# Mutational analysis of a minibinder against a carboxymuconolactone decarboxylase-like protein

The target was a carboxymuconolactone decarboxylase-like domain-containing protein from Alphaproteobacteria.

Target sequence: MGNSDRKAEDEAGGTANVAPLAVEQMDGVSDIVELAQRFSGYVPTSYRIMARKPNILRAFNGLIGAVMREPGEVALETKWLTAHAVSTAAGCRYCQAHTAANGAKVGLSADKIEALLNYEESDFYTPSERAVVALALAAGQVPNSSTREHFDALRVHFSDDAIVEIVAVISLFGWLNRWNDTLASDLEAAPHAFARAHLAPAGWNAGKHAR

The site comprised several helical segments and neighbouring loops, with both nonpolar and charged side chains. The binder was a helical miniprotein of 67 residues.

Starting sequence: NEDTFSPDDYKVFREEWLKFKKAREAAGDVGEPSFDDLMEMLEEYKKKDPKRAKKMKKLIFLYFLFV

Predicted structure:
């Protein structure tokens, strides 16, 4: 059985509403491909679709740089917790899997990830993390249900600059939630395996992002 | 474990990142530092504190998730 037969079967088995580029088709963004493979072990489906418009991918990668890669006042673990909470509220199953898996890589315990919707009472959460999760869960809803009281709670723990960082993460993943859920991006094996182990017991499934 | 980072680890990383970015901007290099740029920063810092440089390398790798 030749490579062309396996490639055709892979394409026919995909879920994405717009076919993702193969890595071999991404020469114009090879720097991004190399980094994604090095740090994630694969190129996310989100990027492989976005690469059809290299200018969109490069601009978005720049936004990721400013929001997630530039160290600020908010710890990286808190940024990924925020990303997971907003993705959960938005119902983007692809982003829930990715943010949970990356959250674990940056040090969120599986117990904390699994306890997200019990954050108000769980001993795995600090008061500052509870304030962040409350905002992110509210802001991820449609209509957006964030309130002044959410920000009053944040100000106990965070400066105005840090609060802007938190809202920037919410907004970045709001974009990604809409992107991946609209496109039904194929959920890759590694984040899928993590979500099966740690999210599925509480009712998560891949939905339209896997066959 | 070495994948757990203290507030001081983040503070030092942020301070060194900002110094590096400011030096690049003064030299006319605008935009986000590349991974290779950050590895150069790390090699210079390693002369000061090789143990913390090891933690900073791990932080750089974690900051490049989702690329």
């Amino acid at each position: 059985m030749g490579n062309s037969d396996r490639k055709a079967e892979d394409e026919a088995g995909g879920t994405a509403n717009v076919a993702p580029l193969a890595v071999e088709q991404m020469d114009g963004v090879s720097d991004i491909v190399e980094l994604a493979q090095r740090f994630s072990g694969y190129v996310p489906t989100s990027y492989r679709i976005m690469a059809r418009k290299p200018n969109i991918l490069r601009a978005f990668n720049g936004l990721i740089g400013a929001v997630m890669r530039e160290p600020g006042e908010v710890a990286l673990e808190t940024k990924w917790l925020t990303a997971h909470a907003v993705s959960t509220a938005a119902g983007c199953r692809y982003c829930q899997a990715h943010t949970a898996a990356n959250g674990a890589k940056v040090g969120l315990s599986a117990d904390k990830i699994e306890a997200l919707l019990n954050y108000e009472e769980s001993d795995f959460y600090t008061p500052s993390e509870r304030a962040v999760v409350a905002l992110a869960l509210a802001a991820g809803q449609v209509p957006n249900s964030s309130t002044r009281e959410h920000f009053d709670a944040l100000r106990v723990h965070f400066s105005d600059d840090a609060i802007v960082e938190i809202v920037a993460v919410i907004s970045l993943f709001g974009w990604l939630n809409r992107w991946n859920d609209t496109l039904a991006s194929d959920l890759e094996a590694a984040p899928h395996a993590f979500a099966r182990a740690h999210l599925a017991p509480a009712g998560w499934n891949a939905g339209k992002h896997a066959r | 474990n070495e994948d757990t980072f203290s507030p001081d680890d983040y503070k030092v990383f942020r301070e060194e990142w900002l110094k590096f970015k400011k030096a690049r901007e003064a030299a006319g290099d605008v935009g986000e530092p590349s991974f290779d740029d950050l590895m150069e920063m790390l090699e210079e810092y390693k002369k000061k504190d090789p143990k913390r440089a090891k933690k900073m390398k791990k932080l750089i790798f974690l900051y490049f998730l989702f690329v």

All structures, and whether each change helped or harmed binding, were computed and not checked by experiment. Each candidate was built from and compared with the working design, the best sequence up to that point. Residues below belong to the binder unless assigned to the target.

(1) Tyr10→Ile, Tyr63→Glu and Val67→Trp together were predicted to be strongly deleterious, and the starting design was kept. Tyr10 had rested against target Ala75 and Leu76, and Tyr63 against target Arg69, Pro71 and Leu76, while Val67 had only grazed target Pro44 and Tyr47. The candidate could not be placed reliably on the target. Lost aromatic packing or excess bulk at the C-terminus may have been responsible.

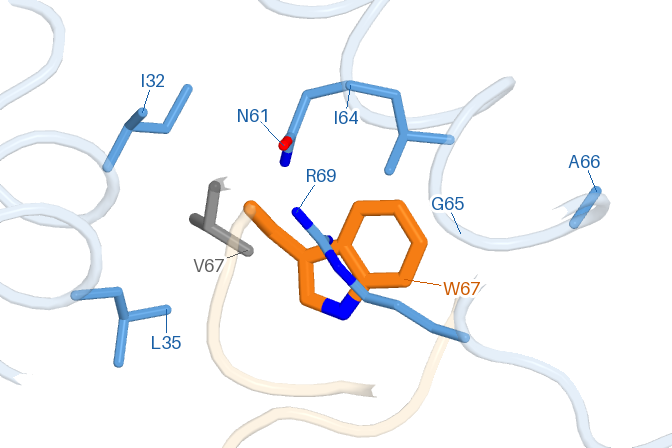
Val67→Trp laid onto the earlier pose, with the old side chain gray, the new one orange and target residues, including Leu35, Ile64 and Arg69, blue. The close-ups each come from a single predicted structure, whose polar contacts are dashed; the discussion ignores those that don't recur across predictions.

(2) With Asp3→Asn and Phe35→Tyr, predicted affinity increased, and this candidate became the working design. Loop residue 3, previously without a stable contact, now brushed target Gly107. In helix 2, residue 35 kept target Phe39 and exchanged target Leu35 for Arg38, a neighbour that may suit tyrosine's more polar ring. The Lys21 salt bridge to target Glu70 was lost. Neither mutation could be credited alone.

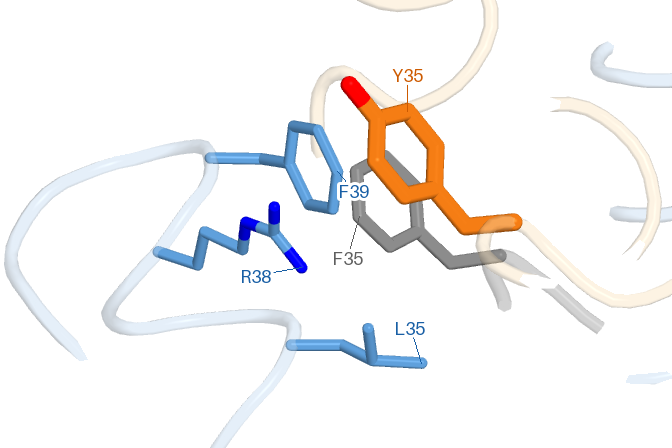
Phe35→Tyr with target Leu35, Arg38 and Phe39.

(3) Phe66→Tyr was predicted to be neutral and was not retained. This C-terminal loop residue moved from target Leu35, Ala36, Phe39 and Tyr47 to target Ile64, Met68, Trp80 and Phe173, and its backbone hydrogen bond switched from target Asn102 to Arg69. Glu32 gained a salt bridge to that arginine. One nonpolar patch apparently substituted for another.

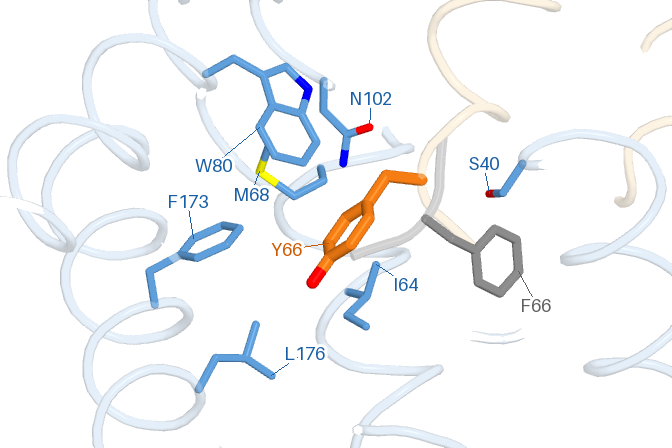
Phe66→Tyr with target Ile64, Met68, Trp80 and Phe173.

(4) The Asn3→Phe candidate was inferior by the score and was discarded. The light contact with target Gly107 disappeared, and phenylalanine found no lasting partner, suggesting that a large nonpolar ring had nothing to bury against there.

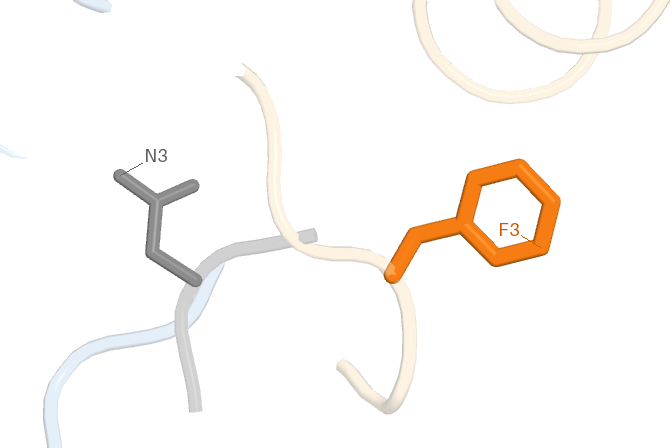
Asn3→Phe, with the old binder laid onto the new pose and no target residue near enough to draw.

(5) Arg14→Leu left predicted affinity essentially unchanged, so arginine stayed. From helix 1, arginine had reached target Pro71, Gly72 and Glu73, whereas leucine reached only the proline. New salt bridges, from Lys21 to target Glu70 and from Glu32 to target Arg69, may have offset the reduced packing.

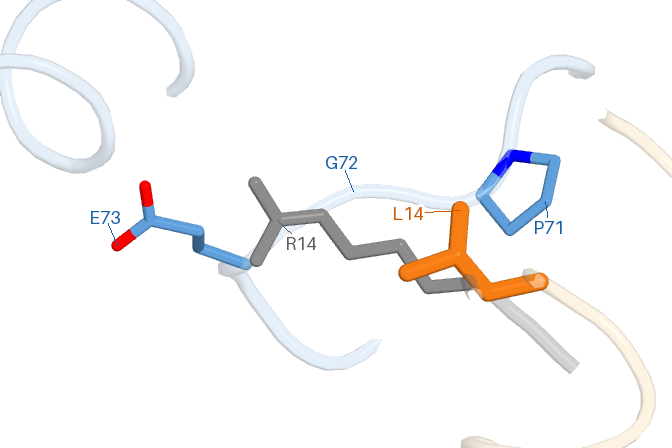
Arg14→Leu with target Pro71, Gly72 and Glu73.

(6) Phe66→Trp was about level with the working design by the score and was not adopted. The indole kept target Leu35, Ala36 and Tyr47 but traded target Phe39 for Ile32 and Pro44, and the backbone hydrogen bond to target Asn102 persisted. Contacts were also added elsewhere, including an Asp36 salt bridge to target Arg38, leaving the lack of benefit unexplained.

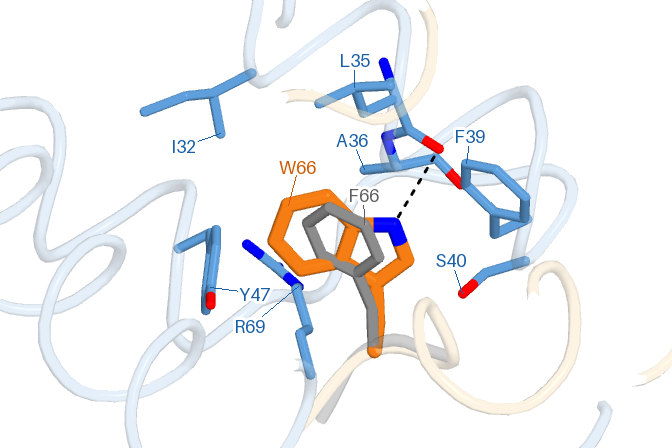
Phe66→Trp with target Ile32, Leu35, Ala36 and Tyr47.

(7) The combination of Trp17→Tyr, Phe64→Trp and Phe66→Ala was predicted to be beneficial, and all three were carried forward. Tyr17 preserved the helix 1 contacts with target Glu70 and Pro71. In helix 3, Trp64 added target Leu35 to Phe39 and Arg69. Ala66 lay against target Ala36, Pro44 and Tyr47, and its backbone bonded to target Ser40 as well as Asn102. Val67 reached target Ile64, and the Lys21 salt bridge returned. The small alanine may have let the tail settle closer, although its effect was not isolated.

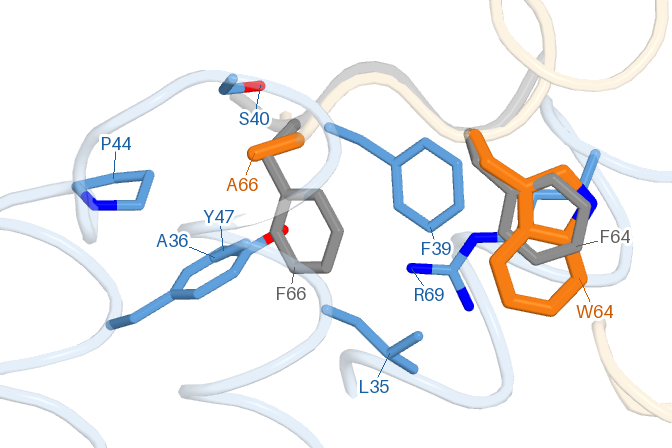
Phe66→Ala and Phe64→Trp with target Leu35, Phe39, Ser40, Tyr47 and Arg69.

(8) Predicted affinity decreased sharply with Leu62→Phe and Ala66→Met, and both were rejected. In helix 3, Phe62 touched target Lys105 in addition to Val106. Met66 kept both backbone hydrogen bonds, but Val67 lost its own to target Tyr47. Bulk at position 66 was an insufficient explanation, since aromatic residues had been tolerated there. The two larger side chains together may have strained the tail.

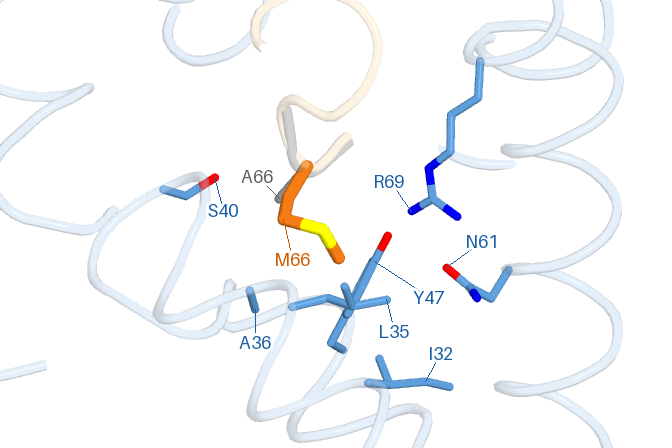
Ala66→Met with target Leu35, Ala36, Ser40 and Tyr47.

(9) A candidate carrying Arg14→Lys, Tyr17→Glu and Leu65→Ile was far inferior by the score and was dropped. Residues 14 and 17 both let go of the target's Glu70–Gly72 loop, and the binder shifted. Tail residue 65 kept target Asn102 but exchanged target Lys105 for Trp80. Glu17 both removed an aromatic face and risked repulsion from target Glu70, a plausible contributor to the decline.

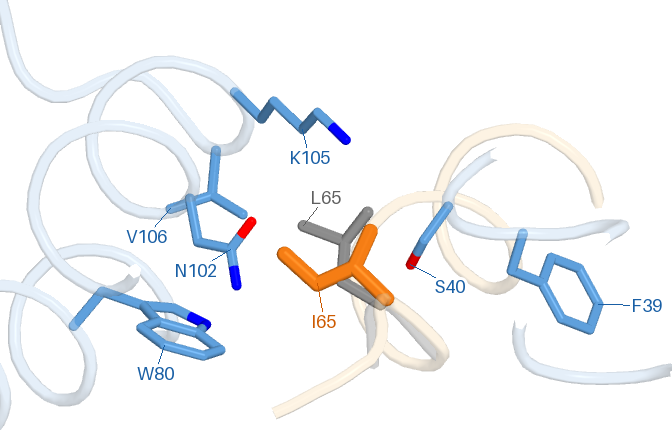
Leu65→Ile with target Trp80, Asn102 and Lys105.

(10) Asn1→Thr was predicted to be neutral, and asparagine was kept. Neither residue made a persistent contact, consistent with an N-terminus lying outside the interface.

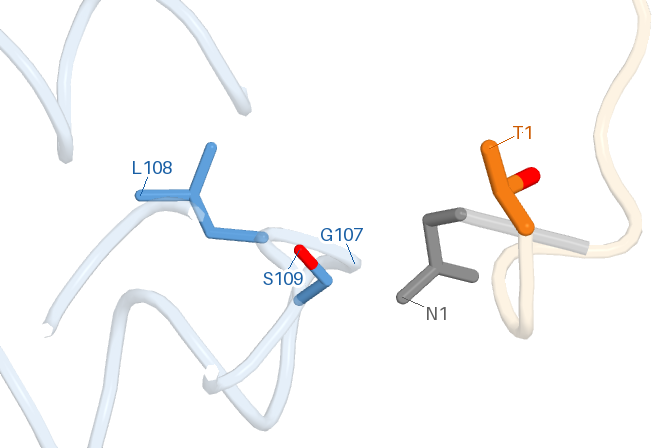
Asn1→Thr with target Gly107, Leu108 and Ser109.

(11) Asn1→Tyr with Leu65→Tyr caused a large decrease in predicted affinity, and neither was kept. Residue 1 again had no stable partner. Leu65 had lain against target Asn102 and Lys105, whereas tyrosine left the asparagine and met target Phe39, Lys105 and Val106. Poor fit of the larger ring at position 65 was the likelier cause, though it was not tested separately.

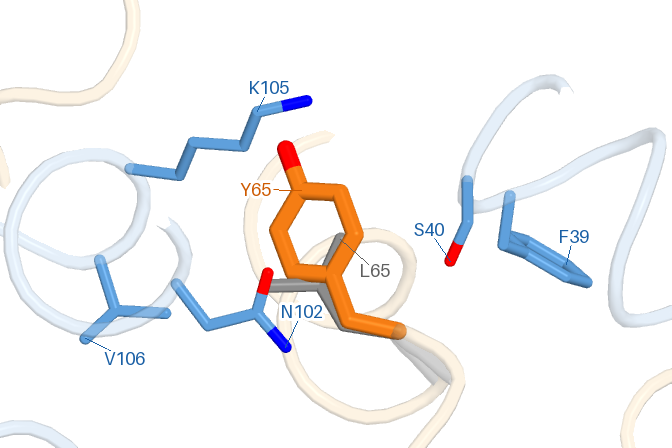
Leu65→Tyr with target Phe39, Asn102, Lys105 and Val106.

(12) Tyr35→Gln and Tyr63→Asp were jointly predicted to be highly deleterious, leaving the working design unchanged. Tyr35 had covered target Arg38 and Phe39, and Tyr63 target Arg69, Pro71 and Leu76. No dependable binding mode emerged. Smaller polar side chains probably could not replace the broad ring surfaces, even with arginines nearby.

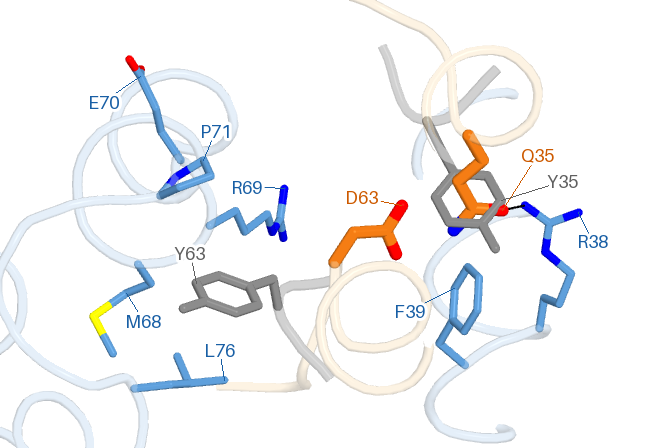
Tyr63→Asp and Tyr35→Gln with target Arg38, Phe39, Arg69, Pro71 and Leu76.

(13) The pair Phe61→Val and Leu62→Glu was markedly inferior by the score and was set aside. These helix 3 residues had contacted target Phe39 and Val106, respectively. The new complex was too uncertain to interpret, but shortening one side chain and charging the other would be expected to weaken nonpolar packing.

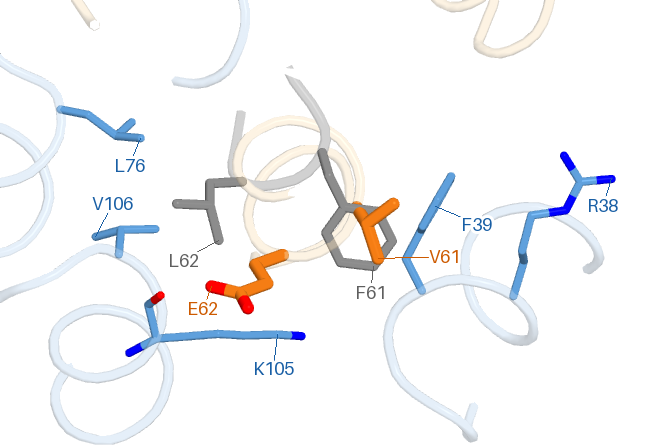
Leu62→Glu and Phe61→Val with target Phe39, Lys105 and Val106.

(14) The reversion Trp64→Phe was superior by the score and gave the new working design. Phenylalanine gave up target Leu35 while retaining target Phe39 and Arg69. Tyr10 gained contact with target Leu76, and Glu32 left the like charge of target Glu70 to lie against target Gly65 and Arg69. The smaller ring may have allowed better seating overall, suggesting that Trp64 had not driven the gain in candidate 7.

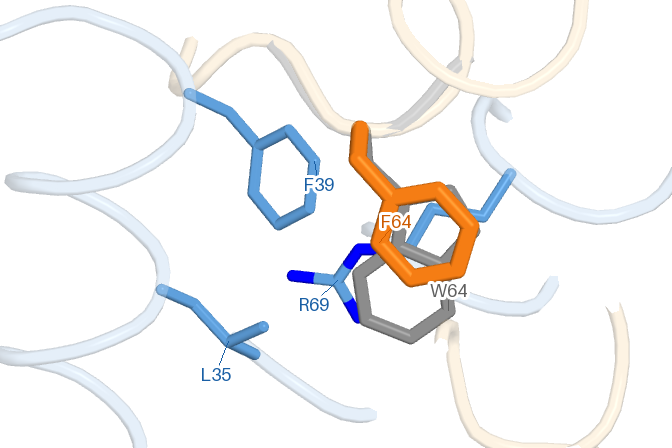
Trp64→Phe with target Leu35, Phe39 and Arg69.

(15) With Tyr17→Ile, Asp36→Pro and Phe64→Gln, predicted affinity decreased greatly, and none was adopted. The candidate had no trustworthy placement. The mutations removed the ring against target Glu70 and Pro71, the salt bridge to target Arg38, and the ring against target Phe39 and Arg69. Proline may also have distorted helix 2, but these effects could not be separated.

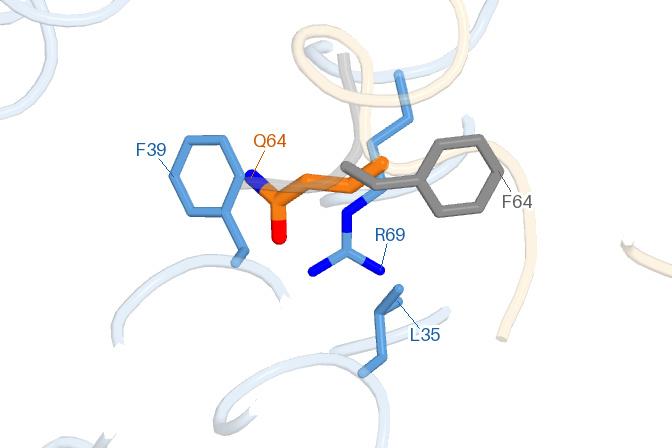
Phe64→Gln with target Leu35, Phe39 and Arg69.

Candidate 14 was the best overall, far superior to the start by the score and with a confidently modelled interface. It carried Asp3→Asn, Trp17→Tyr, Phe35→Tyr and Phe66→Ala.

Final sequence: NENTFSPDDYKVFREEYLKFKKAREAAGDVGEPSYDDLMEMLEEYKKKDPKRAKKMKKLIFLYFLAV

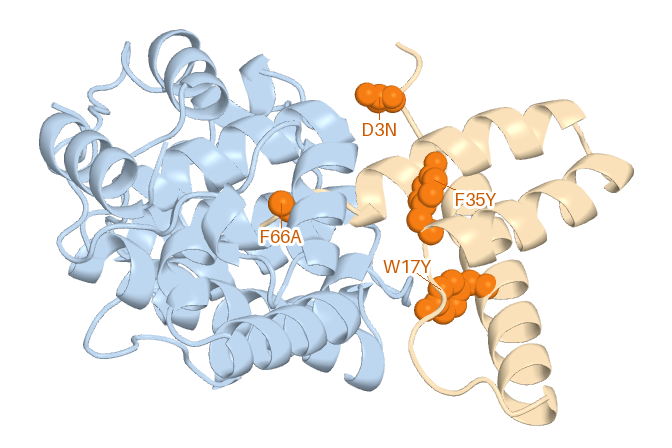
The final complex, with the target pale blue, the binder pale orange and side chains that differ from the start as orange spheres.

The predictions favored aromatic side chains around two target features: Tyr35, Phe61 and Phe64 around target Phe39, and Tyr10, Phe13, Tyr17 and Tyr63 along the target's Glu70–Leu76 segment. Position 64 preferred phenylalanine to tryptophan. Leucines at 62 and 65 suited the target's Asn102–Val106 surface. The favored tail was compact, with Ala66 and Val67 bonding through their backbones to target Ser40, Asn102 and Tyr47, and the valine nestled among target Phe60, Ile64, Trp80, Phe173 and Leu176. Lys21, Glu32 and Asp36 complemented target Glu70, Arg69 and Arg38, respectively, while Asn3 hydrogen-bonded to the backbone of target Lys105.

The predictions disfavored phenylalanine at position 3. On the weaker evidence of combined mutations, they also disfavored stripping the aromatic groups around target Phe39 and Pro71, placing acids at 17, 62 or 63, and replacing the leucines at 62 or 65 with rings.